Side-chain substitutions in a minibinder against a Saccharopolyspora sigma24 family protein

The target was a DNA-directed RNA polymerase specialized sigma24 family protein from Saccharopolyspora, or possibly one domain of it.

Target sequence: MTTTPPPAEDAINESATAPLVPEQATPQSSETTTWEDIEEVRREHDPVRQATRATELINECRRRVTELAALRRNAIERAHRVNGMTYADVADSLGITKGRIAQIRNGRTEQN

Starting binder sequence: SEKNEKKADKFVKKINKQIDAIEASGLYDAAQKVNDAAAEPMDELYPDGDDEFTPKELDKRIKKAQKLIDKEIKKYLAAA

Structure prediction before any mutation:
Amino acid sequence: MTTTPPPAEDAINESATAPLVPEQATPQSSETTTWEDIEEVRREHDPVRQATRATELINECRRRVTELAALRRNAIERAHRVNGMTYADVADSLGITKGRIAQIRNGRTEQN
Amino acid sequence: SEKNEKKADKFVKKINKQIDAIEASGLYDAAQKVNDAAAEPMDELYPDGDDEFTPKELDKRIKKAQKLIDKEIKKYLAAA
């Protein structure tokens, strides 16, 4: 589940309720939710520091996307070559088309 | 077949380079729209299941895909 900052949905009286706000611990361990990094930038009062921090986060997200794209491409290739799946089988398993698989396999940049 | 697959992959790489060039020129939305529109013509280059195209049939499908994708490129570059 992607972390959307829900309104105070969690009822304190629910015996199985997991807190969405860390009263003594974060709801998903100690790491930051998706929105907390953005909220820290939003709260920055100095516009230069705000722009600087936002730029840093943008670059980090781009690096993460690049790494995940490579991992996904490599996993697709392993499913095909090692597990004997056709690319159509892989596409069906991922819920996308063979054409999309081809785009992923062949990278929009030549994998630099 | 592996030969047909390599030919289709070569075509897809060629188109991906064109899309990368659009993106590198700063036209990010146009590049994304072309990329999304290209997926269906590219899907037609790969058989479903065990069926295989003859080399002649694959060449015909590549020619059709090229024509469709060129139209999408022209469309979205004109809109940019």
């Amino acid at each position: 589940m992607t972390t959307t900052p829900p309104p105070a949905e969690d009822a304190i009286n629910e015996s199985a309720t997991a807190p969405l706000v860390p009263e003594q611990a974060t709801p998903q361990s100690s790491e930051t939710t998706t929105w907390e990094d953005i909220e820290e930038v939003r709260r920055e009062h100095d516009p230069v520091r705000q722009a600087t921090r936002a730029t840093e986060l943008i670059n980090e997200c781009r690096r993460r996307v690049t790494e995940l794209a490579a991992l996904r491409r490599n996993a697709i290739e392993r499913a095909h070559r090692v597990n004997g799946m056709t690319y159509a089988d892989v596409a069906d398993s991922l819920g996308i088309t063979k054409g999309r698989i081809a785009q992923i396999r062949n990278g929009r940049t030549e994998q630099n | 077949s592996e030969k047909n697959e390599k030919k289709a992959d070569k075509f897809v790489k060629k188109i991906n380079k064109q899309i990368d060039a659009i993106e590198a020129s700063g036209l990010y939305d146009a590049a994304q729209k072309v990329n999304d529109a290209a997926a269906e013509p590219m899907d037609e280059l790969y058989p479903d299941g065990d069926d295989e195209f003859t080399p002649k049939e694959l060449d015909k499908r590549i020619k059709k895909a090229q024509k469709l994708i060129d139209k999408e490129i022209k469309k979205y570059l004109a809109a940019a």

Every structure and change in binding described here was computed, not measured.

Round 1 tried Asp43Leu + Tyr46Glu in the binder. Asp43, in helix 2, had formed a salt bridge with target Lys98 and hydrogen-bonded to the backbone of Lys98 and Gly99. Tyr46, in the following loop, had rested against target Lys98 and Ala102, bonding to Lys98 through its backbone. With both substitutions introduced, the predicted verdict was a large impairment, and the starting sequence remained the working design. The variant could not be placed reliably on the target. Losing both a polar anchor and an aromatic surface may have been responsible, but their effects could not be separated.

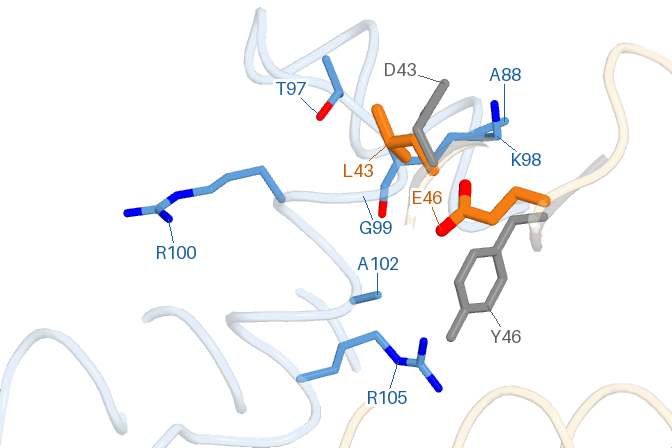
Asp43Leu + Tyr46Glu, laid onto the earlier design's pose near target Lys98, Gly99 and Ala102, with old side chains gray, new ones orange and target residues blue. Throughout, dashed lines are the polar contacts of just the one model drawn; some don't hold up in repeat predictions, and the text doesn't count them.

Round 2 tried Asp43Asn, removing the charge that had paired with target Lys98. Predicted binding was on par with that of the working design, which was retained. Asn43 lost the salt bridge but still bonded to the target backbone at Lys98 and Gly99, and the backbone of binder Pro47 gained a hydrogen bond to Lys98. The charge at position 43 therefore seemed dispensable.

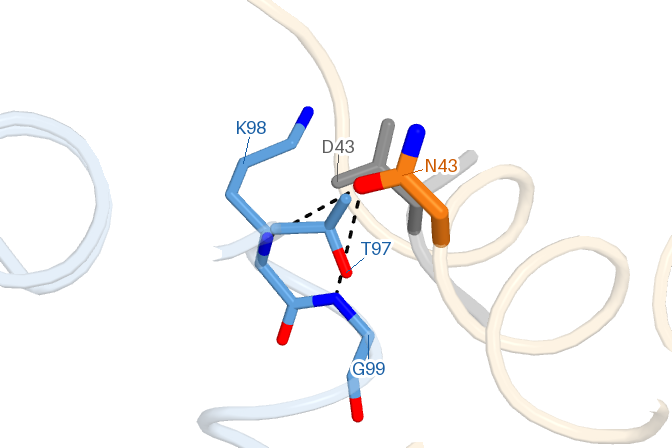
Asp43Asn beside target Thr97, Lys98 and Gly99.

Round 3 tried Asp43Glu + Asp48Ala, changing the helix and loop aspartates that had both formed salt bridges with target Lys98. In this variant the binder's modelled hold was weaker, and the pair was dropped. No dependable bound arrangement emerged. The longer glutamate may have fitted the target backbone poorly, or the loop's charge may have been missed.

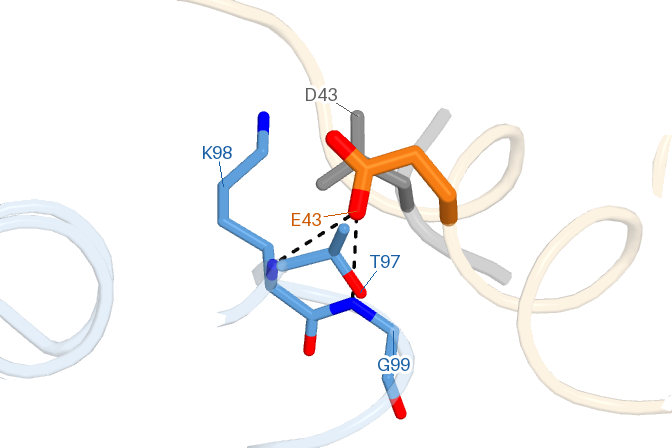
Asp43Glu beside target Thr97, Lys98 and Gly99.

Round 4 tried Asp9Ser + Ala39Ile. Asp9, in helix 1, had paired with target Arg105 and lain against Asn106, while Ala39, in helix 2, had only grazed target Gly99, Arg100 and Gln103. Grafting these onto the working design loosened its predicted grip, so neither was kept. The variant's placement was too uncertain to read contacts from. A lost salt bridge and crowding by the branched isoleucine were both plausible causes.

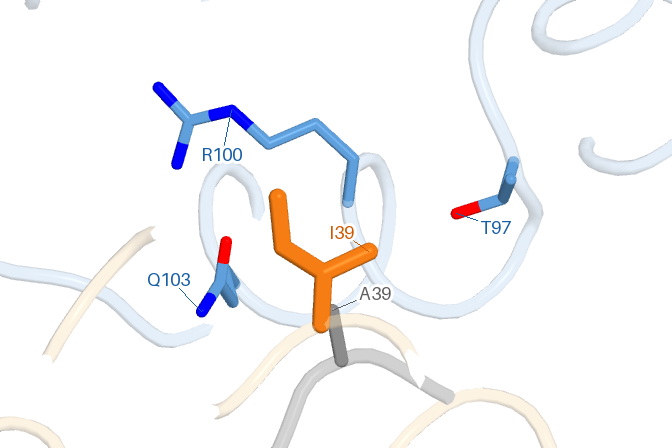
Ala39Ile near target Thr97, Arg100 and Gln103.

Round 5 tried Asp20Asn in helix 1. Asp20 had lain against Arg108 and Thr109 in the target's C-terminal loop, hydrogen-bonding to the Thr109 backbone. With asparagine introduced, the computed verdict was improvement, and this became the working design. Asn20 bonded to the backbone of target Gly107 and Thr109 and made further hydrogen bonds to Arg108 and Thr109. Elsewhere, binder Glu5 paired with target Arg105, and binder Glu23 and Tyr28 met target Glu110 and Arg62, respectively. An amide can donate hydrogen bonds as well as accept them, which probably suited the loop's exposed backbone better than a carboxylate did.

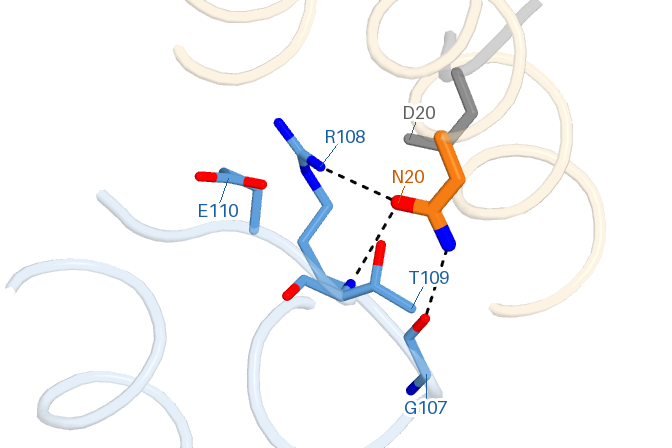
Asp20Asn beside target Gly107, Arg108, Thr109 and Glu110.

Round 6 tried Gln32Glu, at a helix 2 position that had brushed target Gln111 and Asn112. Expected binding was about equal to that of the working design, and Gln32 stayed. The glutamate found no lasting partner, suggesting that this peripheral position contributed little.

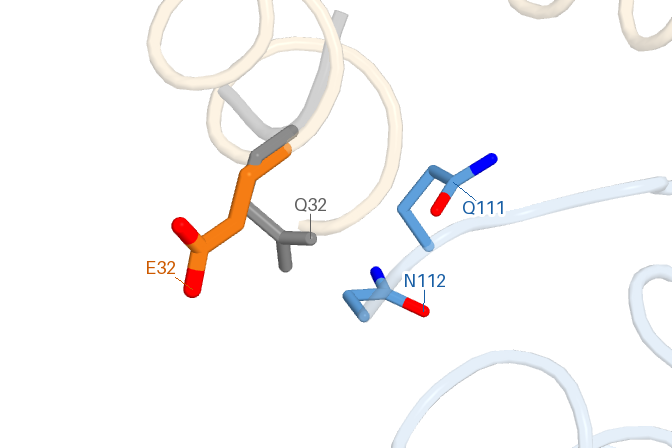
Gln32Glu near target Gln111 and Asn112.

Round 7 tried Tyr46Gly, removing the ring that had rested against target Lys98 and Ala102. The variant's predicted hold was far weaker, and it was discarded. Gly46 scarcely reached Lys98, binder Asp43 lost its salt bridge to that lysine, and binder Asn20 no longer packed against target Thr109. The ring probably helped seat this end of the binder, although glycine's flexibility could also have unsettled the loop.

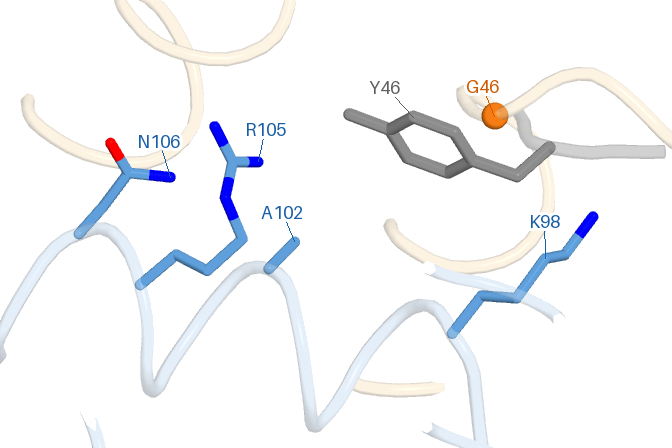
Tyr46Gly near target Lys98, Ala102, Arg105 and Asn106.

Round 8 tried Asn20Leu, replacing the amide bonded to target Gly107, Arg108 and Thr109 with a hydrocarbon of similar size. This loosened the modelled grip, and Asn20 stayed. Leu20 merely lay against Thr109, while binder Glu5 and Glu23 lost their respective contacts with target Arg105 and Glu110. Filling the space apparently could not replace the hydrogen bonds.

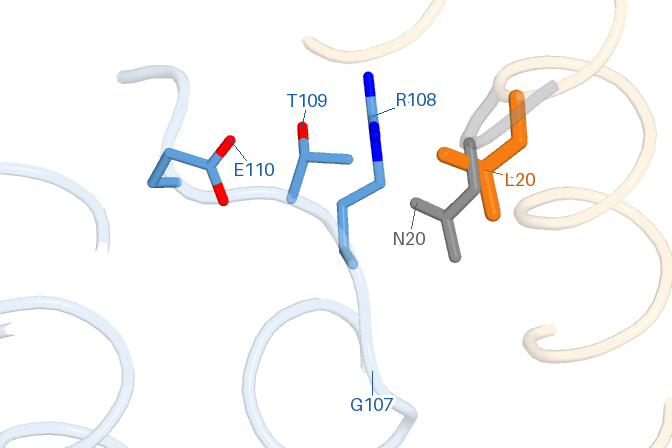
Asn20Leu beside target Gly107, Arg108, Thr109 and Glu110.

Round 9 tried Leu27Tyr + Asp43Ser. Leu27, in the loop between helices 1 and 2, had made no persistent target contact, whereas Asp43 had engaged target Lys98 and Gly99. With both introduced, the predicted verdict was improvement, and both entered the working design. Tyr27 likewise found no lasting partner. Ser43 still touched Lys98 and bonded to the Gly99 backbone, but the salt bridge to Lys98 was gone, as was that between binder Glu5 and target Arg105. The contacts did not explain the gain, and neither substitution could be credited alone.

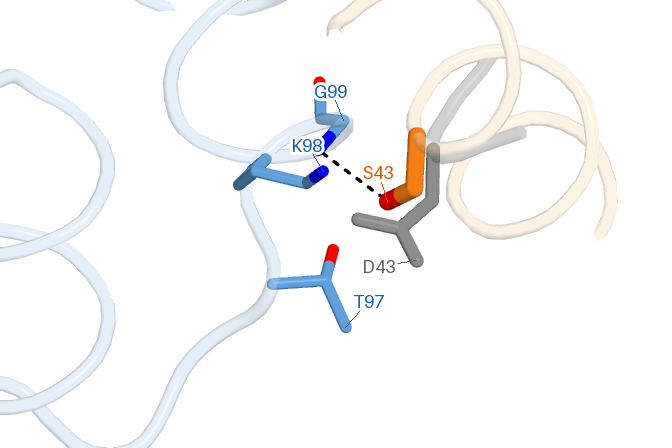
Asp43Ser beside target Thr97, Lys98 and Gly99.

Round 10 tried Asn20Glu, putting a longer, charged side chain where the amide had bonded to target Gly107, Arg108 and Thr109. Computed binding was worse than that of the working design, so it was set aside. Glu20 only skimmed Gly107, and binder Asn16 and Ile19 lost their packing against target Arg108. Despite the nearby positive charge, glutamate seemed unable to fit this stretch of loop.

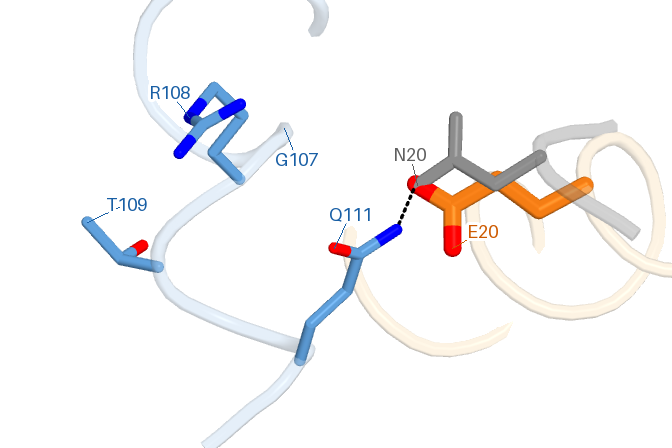
Asn20Glu near target Gly107, Arg108, Thr109 and Gln111.

Round 11 tried Lys13Arg in helix 1, where the lysine had leaned on target Asn106. In this variant the predicted hold was essentially unchanged, and Lys13 stayed. Arg13 preserved the packing and added a hydrogen bond to Asn106. Such a bond may have gained little because it replaced bonds to water.

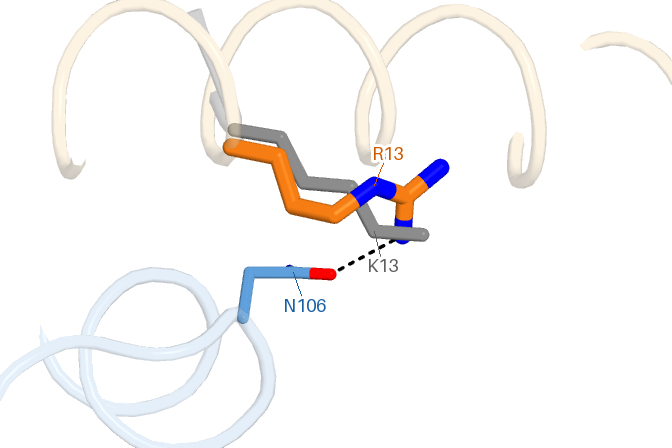
Lys13Arg beside target Asn106.

Round 12 tried Asn20Asp, restoring the original residue in place of the amide bonded to target Gly107, Arg108 and Thr109. Grafting it onto the working design loosened the expected grip, and it was not kept. Asp20 formed a salt bridge with Arg108 and still bonded to Thr109, but not to Gly107. Binder Asn35 also lost its bond to target Arg108, and binder Glu23 its packing against target Gln111. As in round 5, donating hydrogen bonds appeared to matter more here than matching charges.

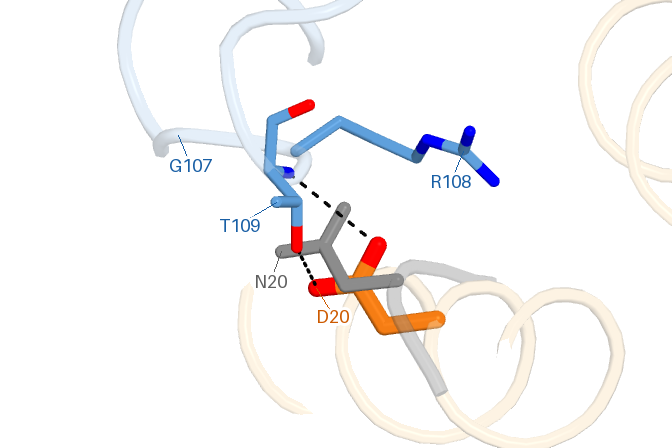
Asn20Asp beside target Gly107, Arg108 and Thr109.

Round 13 tried Glu23Thr in helix 1. Glu23 had formed a salt bridge with target Arg108 and rested against Gln111. With threonine introduced, the modelled verdict was a large impairment, and Glu23 stayed. Thr23 managed a hydrogen bond to Arg108 but kept neither original interaction. This position probably needed glutamate's reach and charge, and threonine's poorer fit to helices may have added to the cost.

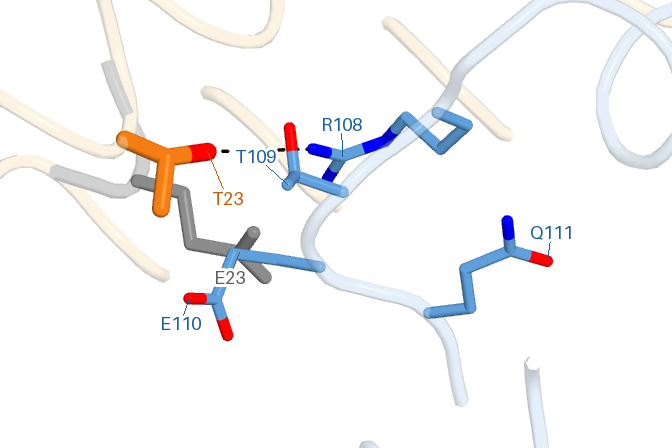
Glu23Thr near target Arg108, Thr109, Glu110 and Gln111.

Round 14 tried Asp36Met + Ala39His in helix 2. Asp36 had paired with target Arg100, and Ala39 had lightly touched target Thr97, Gly99, Arg100 and Gln103. Predicted binding was worse than that of the working design, and both were dropped. Met36 made no stable contact, while His39 lay against Arg100 and hydrogen-bonded to Gln103. These additions may not have repaid the lost salt bridge, or position 39 may have had little room for a larger residue.

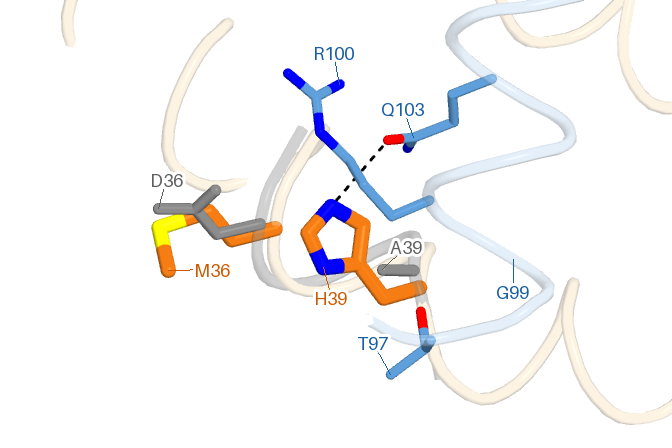
Asp36Met + Ala39His near target Thr97, Gly99, Arg100 and Gln103.

Round 15 tried Asn20Trp, exchanging the amide bonded to target Gly107, Arg108 and Thr109 for a large aromatic group. The variant's computed hold was weaker, and Asn20 stayed. Trp20 lay against Gly107 and Arg108 without hydrogen bonding, and binder Ile19 and Asn35 lost contacts with that arginine. The ring probably disturbed its neighbours as well as giving up the amide's bonds.

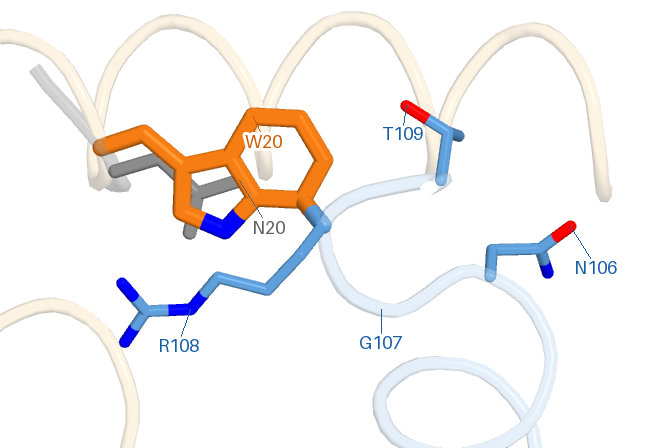
Asn20Trp beside target Asn106, Gly107, Arg108 and Thr109.

Round 16 tried Asn35Gln in helix 2. Asn35 had bonded to target Gln103 through both backbone and side chain, and had bonded to and rested against target Arg108. Grafting in glutamine improved the predicted grip, and the variant became the working design. Gln35 kept the backbone bond to Gln103 and the hydrogen bond to Arg108 but shed the other contacts, and binder Asp36 lost its salt bridge with target Arg100. The contacts alone did not account for the gain, though glutamine's greater preference for helices may have helped.

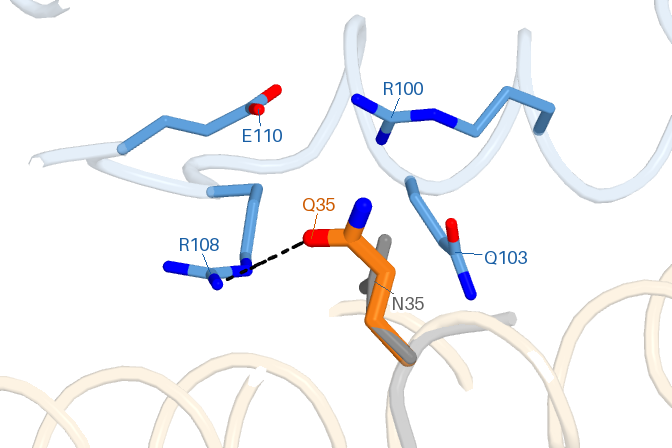
Asn35Gln near target Arg100, Gln103, Arg108 and Glu110.

Round 17 tried Tyr46Leu in the binder loop, where tyrosine had rested on target Ala102 and bonded through its backbone to target Lys98. With leucine introduced, the predicted verdict was a large impairment, and Tyr46 stayed. Leu46 kept the backbone bond and lay against Lys98 but no longer against Ala102. Farther away, binder Glu23 lost its contacts with target Glu110 and Gln111. Together with round 7, this suggested that tyrosine's reach to Ala102 helped position the whole binder.

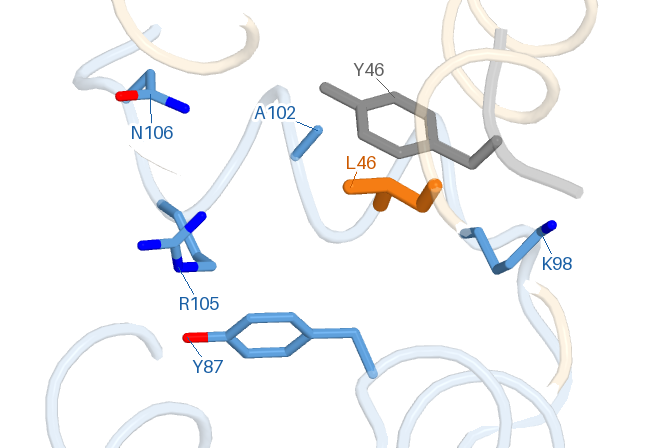
Tyr46Leu near target Tyr87, Lys98, Ala102, Arg105 and Asn106.

The best design overall came from round 16 and carried Asp20Asn + Leu27Tyr + Asn35Gln + Asp43Ser. It was predicted to bind far better than the starting design, and its interface was modelled with confidence.

Final binder sequence: SEKNEKKADKFVKKINKQINAIEASGYYDAAQKVQDAAAEPMSELYPDGDDEFTPKELDKRIKKAQKLIDKEIKKYLAAA

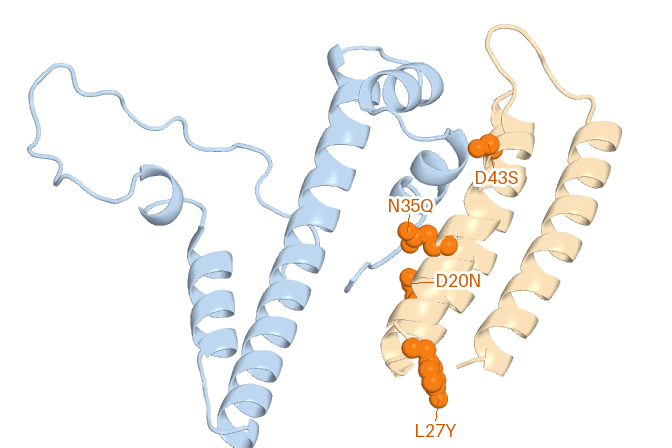
The whole final complex, with the target pale blue, the binder pale orange and the side chains that differ from the start as orange spheres.

The predictions favored a binder that held both the target helix running from Lys98 to Arg105 and the loop after it. At that loop, they favored asparagine at binder position 20 to bond with the backbone, a long acidic residue at 23 to pair with target Arg108, and glutamine over asparagine at 35. At the helix, they favored tyrosine at binder position 46 against target Ala102 and accepted a small polar residue, charged or not, at 43. Binder Asp9 and Asp48 supplied salt bridges to target Arg105 and Lys98, respectively, although neither was changed alone. Binder Val12, Asn16, Ile19, Tyr28 and Met42 added packing that was never tested by substitution.

The predictions most strongly disfavored replacing binder Tyr46 or exchanging Glu23 for threonine, and they also went against acidic or hydrophobic residues at 20. Larger residues at 39 and 43 appeared only in paired substitutions with poorer predicted binding, so the case against them was less certain. An added hydrogen bond or salt bridge did not by itself improve predicted binding, and the fit of each side chain to its surroundings seemed to matter more.